Designing an antibody Fv against a Rieske iron-sulfur subunit

The target is the Rieske iron-sulfur subunit of cytochrome bc1 from Actinomycetes, possibly a single domain of it: MGLGLLAACSTGGDGGPRATPGGPLVALADVPVGGSVAVTTAAGDRIVVAQPTAGRVVAFSAICTHMRCTVAPDGELLRCPCHGSVFEAATGAVVDGPATEPLRAHPVRVEGDGVVEAST

The starting design is an antibody Fv: VH: QVQLVESGGGLVKPGGSLRLSCVSSGFTFSGFSMSWVRQAPGGGLEWVANIWADGSDAYYVDSVKGRFTSSRDNTKNSLFLQLNSLRAEDTGIYYCTRILLFEDNWGQGTLVTVSS VL: DVVLTQSPLSLPVILGQPASISCRSSQSVVNSNGYTFLNWFQQRPGQSPRRLIYKVSNRASGVPERFSGSGSGTDFTLEISRVEAEDVGIYYCMQSTVYTSTFGQGTKVEIK

Predicted complex (target, then binder):
Amino acid sequence: MGLGLLAACSTGGDGGPRATPGGPLVALADVPVGGSVAVTTAAGDRIVVAQPTAGRVVAFSAICTHMRCTVAPDGELLRCPCHGSVFEAATGAVVDGPATEPLRAHPVRVEGDGVVEAST
Amino acid sequence: QVQLVESGGGLVKPGGSLRLSCVSSGFTFSGFSMSWVRQAPGGGLEWVANIWADGSDAYYVDSVKGRFTSSRDNTKNSLFLQLNSLRAEDTGIYYCTRILLFEDNWGQGTLVTVSS
Amino acid sequence: DVVLTQSPLSLPVILGQPASISCRSSQSVVNSNGYTFLNWFQQRPGQSPRRLIYKVSNRASGVPERFSGSGSGTDFTLEISRVEAEDVGIYYCMQSTVYTSTFGQGTKVEIK
């Protein structure tokens, strides 16, 4: 069962719901602890926002480093639908190839009840 | 339902050019790498090209390098293969494909015939 | 380049009997992370190809249990435990490197 957001419907390739300009990327409560959700930034960047421990967020580009397919959350992991690369949601590190490079970090922080992009 | 529809095949003389198109539906095209596969007369399959999901790079079988170029327009859900300097051995059915780890989708193919 | 060589190229079979197709690679098909991207495809007469087996031995969705894949290194096998009439067609092994792919020449399976 999803969290009432479109993220629960993603099977890879789709990315997540697009954030409103000026608003948060996603509500903190909607990011599973120990997991992640897919989000599209207002600028159109496909990312995943993870919450490795309660209140701590990290985010990474959802673009697989193999051939630029869009990965999807799967619990503690992120899975590329194209050729089966697997990444760790908490770190962006490669768990399984053919990708060899980690996902690019996308700085975020908690602001109030939401997760926002961190410019610095 | 995933659909892939190829077009642009035809009869052309050696040294000629063709542009193949593939229009997709039923999935988020921009999230997936795509491939071209051809089938020679008599049944042999040959992978021709892979193109990255964002279209920024592509890879080709050696026999077509420098002659074929794949591209895509993710705003139109379209995949392209430019065939230049065609040779008789390029004759075949060209399939637009999405070949994933556990799933594959193939169009019905478009016939390219290279003959004097 | 990786070359995949299938044997036999023509395989007459008897309904209800086992059948086996071999695929040999000119070099290891294991990618840099240790995974083997060796696949088997089936093309029935008049149809586009479809995947039967991925990653050497995993059946694709909807593929009957009578199909199995095995092998390692450079030698791979597709087995049909009990051939059925619908199994007629051409079978291809396929490998993927990091960015490219190669098919075998195909094995035509037909009922005697």
């Amino acid at each position: 069962m999803g969290l009432g957001l479109l993220a629960a419907c993603s099977t890879g390739g789709d990315g997540g719901p697009r954030a409103t300009p000026g608003g948060p990327l996603v509500a903190l409560a909607d990011v599973p602890v120990g997991g992640s959700v897919a989000v599209t930034t207002a600028a159109g960047d496909r990312i995943v926002v993870a919450q490795p421990t309660a209140g701590r967020v990290v985010a990474f580009s959802a673009i697989c480093t193999h051939m630029r397919c869009t990965v999807a959350p799967d619990g503690e992991l992120l899975r590329c639908p194209c050729h089966g690369s697997v990444f760790e949601a908490a770190t962006g590190a490669v768990v399984d190839g053919p990708a060899t490079e980690p996902l690019r970090a996308h700085p975020v922080r908690v602001e109030g009840d939401g997760v926002v992009e961190a410019s610095t | 339902q995933v659909q892939l529809v190829e077009s642009g095949g035809g009869l052309v003389k050696p040294g000629g050019s063709l542009r193949l198109s593939c229009v997709s539906s039923g999935f988020t095209f921009s999230g997936f790498s795509m491939s071209w596969v051809r089938q020679a007369p008599g049944g042999g399959l040959e992978w021709v090209a892979n193109i990255w999901a964002d279209g920024s790079d592509a890879y080709y079988v050696d026999s077509v390098k420098g002659r074929f170029t794949s591209s895509r327009d993710n705003t139109k859900n379209s995949l392209f293969l430019q065939l230049n300097s065609l040779r008789a051995e390029d004759t075949g059915i060209y399939y637009c494909t999405r070949i994933l780890l556990f799933e594959d989708n193939w169009g019905q193919g478009t016939l390219v015939t290279v003959s004097s | 380049d990786v070359v995949l060589t299938q044997s036999p190229l023509s395989l007459p079979v008897i309904l209800g009997q086992p059948a086996s197709i071999s695929c040999r690679s000119s070099q290891s098909v294991v990618n840099s992370n240790g995974y083997t991207f060796l696949n088997w495809f089936q093309q029935r007469p008049g149809q586009s190809p479809r995947r039967l087996i991925y990653k050497v031995s995993n059946r694709a969705s909807g593929v009957p249990e009578r199909f199995s894949g095995s092998g390692s290194g450079t030698d791979f096998t597709l087995e049909i435990s009990r051939v059925e009439a619908e199994d007629v067609g051409i079978y291809y092994c396929m490998q993927s490197t990091v960015y490219t792919s190669t098919f075998g020449q195909g094995t035509k399976v037909e009922i005697k």

The site is mostly loops, around G12–G15, H66–T70, P81–H83 and D96–P98, with R46 and G84 on strands. Antibody residues carry the prefix H: (heavy) or L: (light), target residues carry none, and numbering is sequential along each chain. All structures and binding effects described here come from prediction, not laboratory measurement.

1. The first candidate, H:S33→D in CDR-H1, is predicted to weaken binding greatly. Serine rests against M67, whereas the aspartate variant has no reliable pose. A larger, charged group may fit poorly beside the hydrophobic methionine. Serine stays.

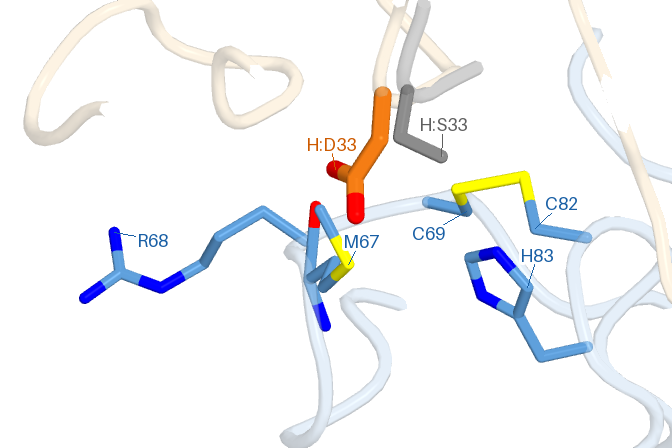
H:S33→D laid onto the earlier pose near M67, C82 and H83, with the old side chain gray, the new one orange and target residues blue. Here and below, any dashes link polar atoms that lie close in one sampled model; the discussion ignores those that don't recur across predictions.

2. H:L100→N, in CDR-H3, comes out behind in the prediction. Leucine lies against C82. Asparagine touches both P81 and C82, and L:Y35 gains contact with P98. The added contacts do not explain the loss, but a polar amide may suit this nonpolar patch less well. Leucine is kept.

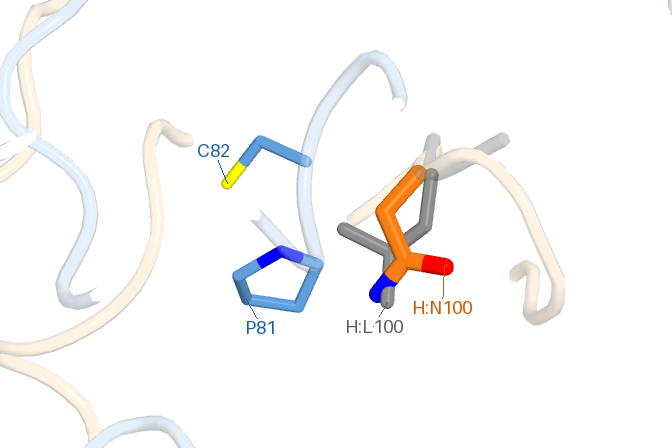
H:L100→N beside P81 and C82.

3. H:G31→Q, in CDR-H1, is computed to be highly unfavorable. Glycine makes a backbone-to-backbone hydrogen bond with T70, and with glutamine the model cannot place the antibody confidently. So close an approach may leave no room for a side chain. The edit is dropped.

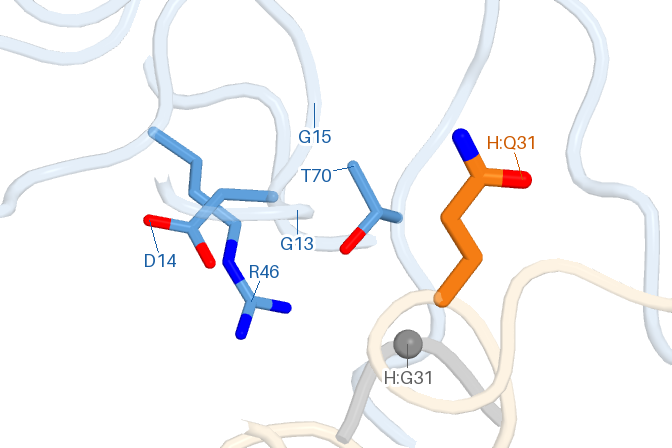
H:G31→Q with D14, R46 and T70.

4. H:S33→N is expected to reduce affinity sharply. Serine's contact with M67 again gives way to an uncertain pose. Asparagine is neutral and about as big as aspartate, so size is a likelier shared problem than charge. The starting design remains the best so far.

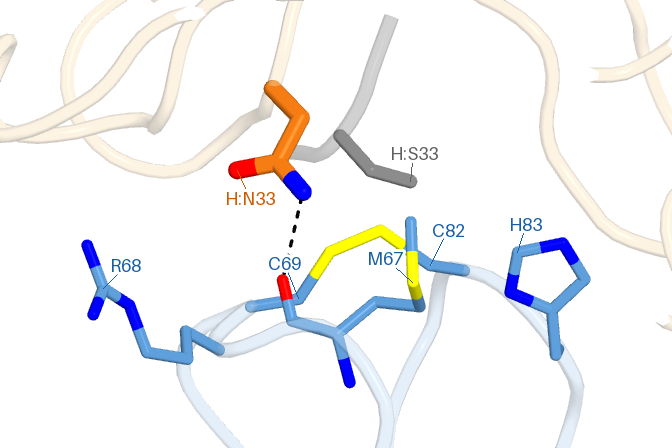
H:S33→N near M67, C82 and H83.

5. H:L100→Y is predicted to be harmful. Tyrosine gives up leucine's contact with C82, touches P81 and hydrogen-bonds to T11, while H:I99 settles against C82 and H83. However, H:L101 loses its backbone hydrogen bond with C82, and L:Y99 leaves M67. The ring seems to displace the loop at a cost its new contacts cannot repay, and the edit is not kept.

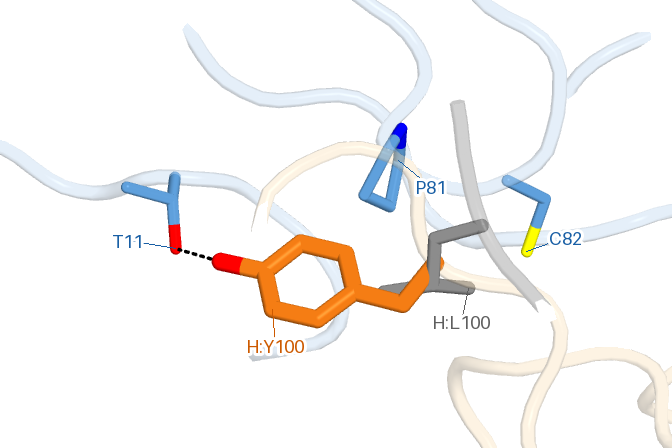
H:L100→Y with T11, P81 and C82.

6. H:T28→D, in CDR-H1, is expected to enhance affinity. Threonine touches G13 and D14 and hydrogen-bonds to D14. Aspartate keeps only the packing against D14 but forms a salt bridge with R46. That pairing apparently outweighs both the lost hydrogen bond and the nearby negative charge of D14. This becomes the best design so far, on which the next candidate is built.

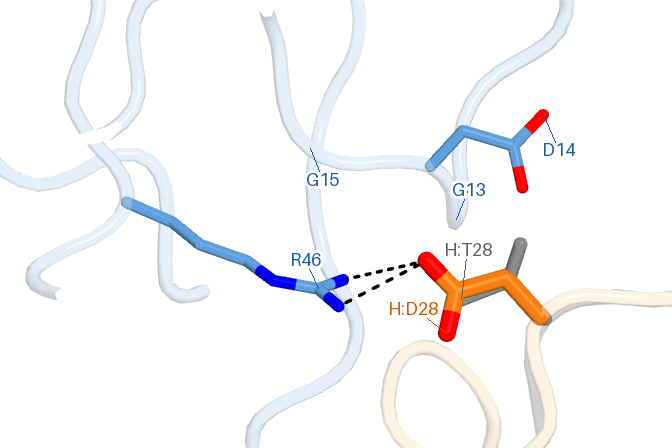
H:T28→D with G13, D14 and R46.

7. L:N33→R, in CDR-L1, leaves predicted binding about the same. Asparagine hydrogen-bonds to D96, while arginine lies against D96 and hydrogen-bonds to the backbone of V95. No salt bridge appears despite the opposite charges, and the exchange looks roughly even. Asparagine stays.

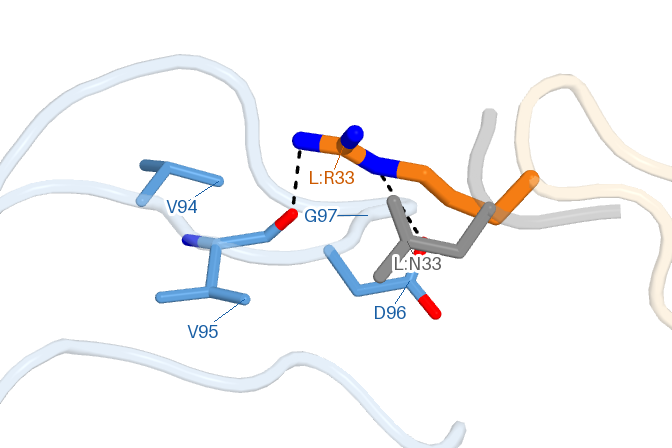
L:N33→R beside V95 and D96.

8. H:L100→Y, now alongside H:D28, comes out far behind in the prediction. The pose shifts, and tyrosine hydrogen-bonds to D74 in place of leucine's packing on C82. The backbone bond from H:L101 to C82 disappears again, suggesting that the ring disrupts this loop in either background. Leucine is retained.

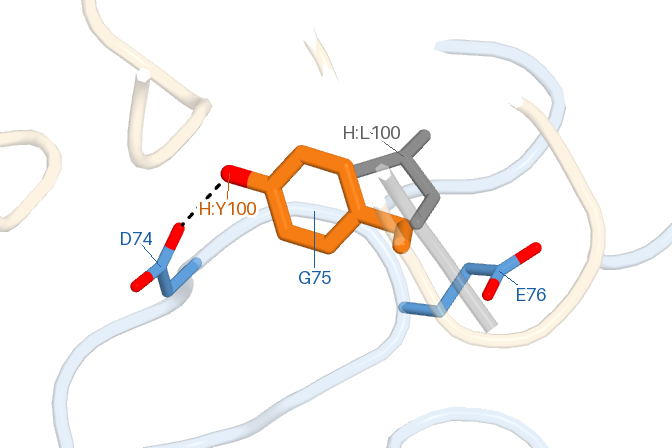
H:L100→Y near D74, G75 and E76, with the old binder laid onto the new pose.

9. H:F32→L, in CDR-H1, is computed to be unfavorable. Phenylalanine spans G12, G13, P81 and C82. Leucine reaches all but G12, and H:L101 loses its backbone bond with C82. The broad ring may brace the two target loops, helping CDR-H3 sit in place. The edit is discarded.

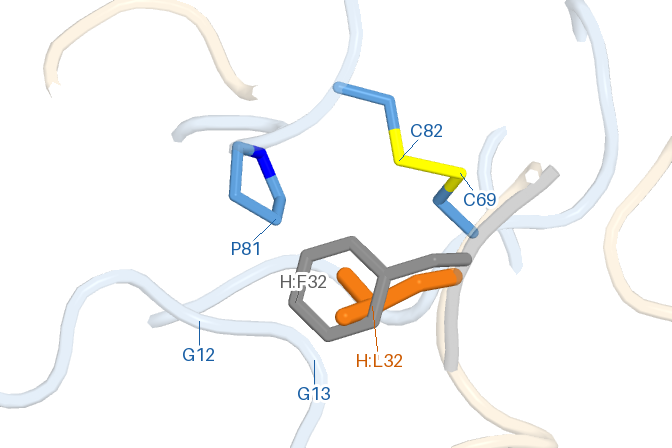
H:F32→L among G12, G13, P81 and C82.

10. H:I99→S, in CDR-H3, is predicted to weaken binding. Isoleucine only grazes C82, while serine sits against it. H:L101 gains contact with H83 and L:K55 forms a salt bridge with D96, but H:A53 leaves C69 and H:L100 leaves C82. These mixed changes offer no clear cause. The best design so far is unchanged.

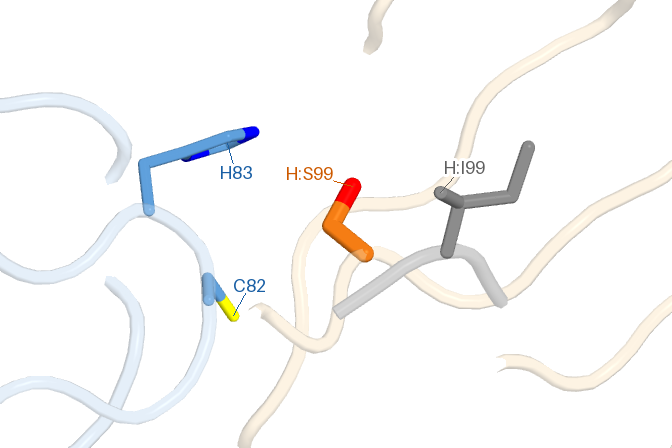
H:I99→S beside C82 and H83.

11. L:S32→T, in CDR-L1, is predicted to be harmless, with no real gain. Neither residue makes lasting contact with the target, so the added methyl group presumably has little to act on. Serine remains.

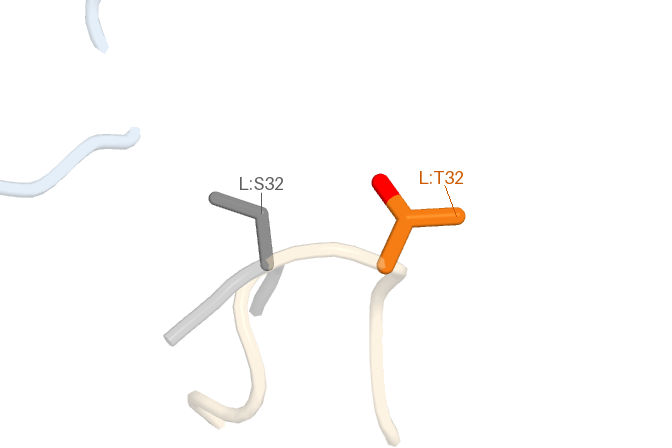
L:S32→T with the old binder laid onto the new pose and no target residue close enough to draw.

12. For H:G31→N, the model predicts a large loss of affinity. Glycine's backbone bond with T70 gives way to a pose that cannot be trusted. Since this shorter amide fares as badly as glutamine, the position may need glycine's small size or its backbone freedom. Glycine is kept.

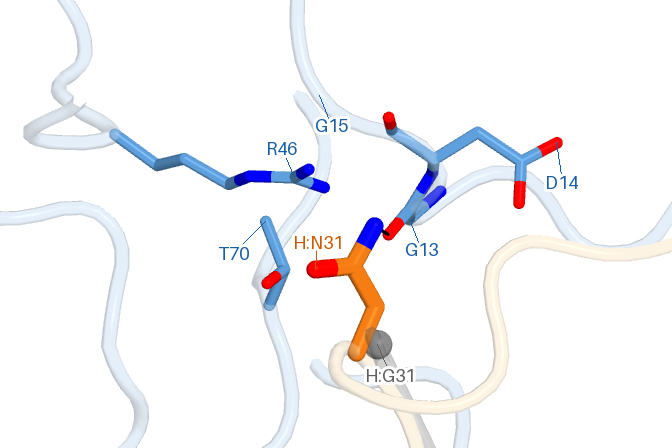
H:G31→N with D14, R46 and T70.

13. H:L100→G is predicted to be very harmful. It removes the side chain that lies against C82, and no dependable pose results. Glycine may also make the loop too flexible. Taken with asparagine and tyrosine, this suggests a preference for a medium-sized hydrophobic residue, and leucine stays.

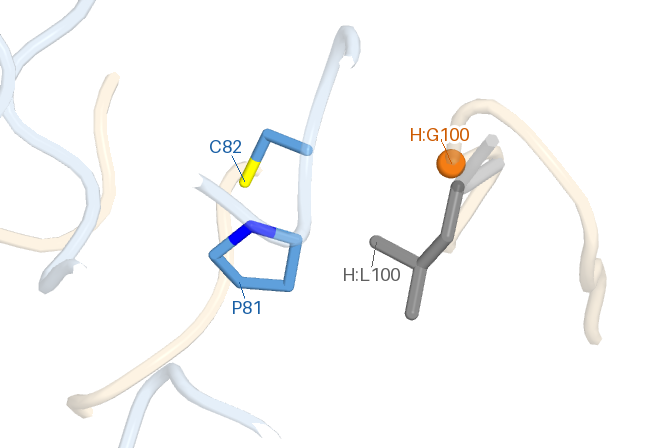
H:L100→G laid onto the earlier pose beside P81 and C82.

14. H:I99→E comes out ahead in the prediction. Where isoleucine only brushes C82, glutamate lies against H83 and hydrogen-bonds to it, although H:L100 loses contact with C82. Serine made no such bond, so the gain plausibly needs a hydrogen-bond acceptor with enough reach. The edit joins H:D28 in the best design so far.

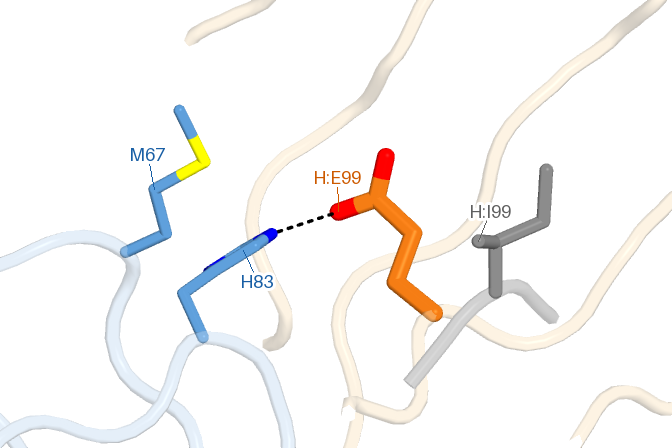
H:I99→E with M67 and H83.

15. L:Y99→T, in CDR-L3, makes little difference to predicted affinity. Tyrosine touches M67, while threonine has no stable contact. The ring may be dispensable because the heavy chain also covers M67. The edit is not carried forward.

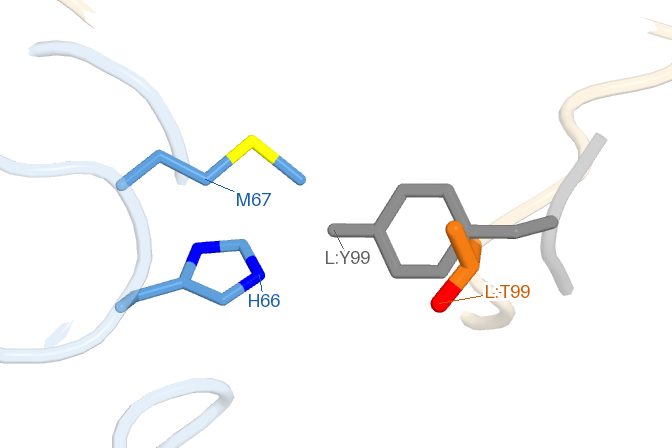
L:Y99→T near H66 and M67.

16. H:F32→P is expected to reduce affinity severely. Phenylalanine lies against G13, P81 and C82, but proline scarcely reaches G13. H:A53 also comes away from R68 and C69, and H:L101 loses its backbone bond with C82. As with leucine, removing the ring seems to unsettle neighboring loops, and proline may additionally distort the backbone. Phenylalanine stays.

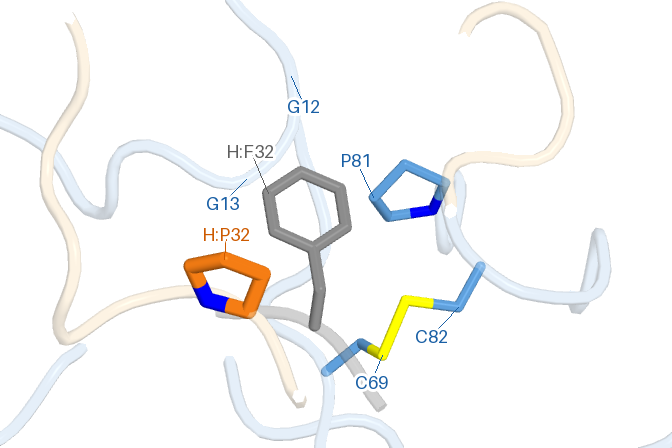
H:F32→P with G13, C69, P81 and C82.

The overall best design is candidate 14, carrying H:T28→D and H:I99→E. It is predicted to bind far more strongly than the start, with a confidently modelled interface.

Its sequence is: VH: QVQLVESGGGLVKPGGSLRLSCVSSGFDFSGFSMSWVRQAPGGGLEWVANIWADGSDAYYVDSVKGRFTSSRDNTKNSLFLQLNSLRAEDTGIYYCTRELLFEDNWGQGTLVTVSS VL: DVVLTQSPLSLPVILGQPASISCRSSQSVVNSNGYTFLNWFQQRPGQSPRRLIYKVSNRASGVPERFSGSGSGTDFTLEISRVEAEDVGIYYCMQSTVYTSTFGQGTKVEIK

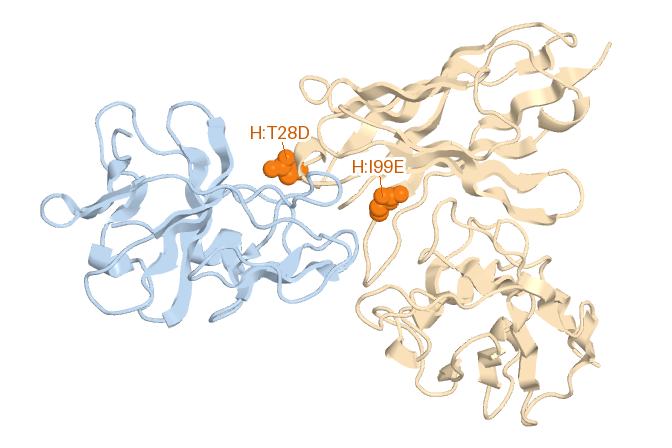
The final complex, with the target pale blue, the binder pale orange and the side chains at H:D28 and H:E99 as orange spheres.

For this target, the predictions favor a heavy chain that fits closely against the loops, with backbone hydrogen bonds from H:G31 to T70, H:A53 to M67, and H:L101 to P81 and C82. They favor aspartate at H:28 to pair with R46 and glutamate at H:99 to reach H83. Around P81 and C82, the preferred side chains are an aromatic ring at H:32 and leucine at H:100. H:W52 covers M67 and R68, and H:D54 forms a salt bridge with R68, though neither position was varied. The light-chain positions tested appear tolerant but offer no predicted gain.

The predictions argue against enlarging H:G31 or H:S33, removing the H:F32 ring, or making H:L100 polar, bulky or tiny. They also warn against losing the backbone bond between H:L101 and C82, since every candidate seen to lose it comes out behind, even when it makes new contacts.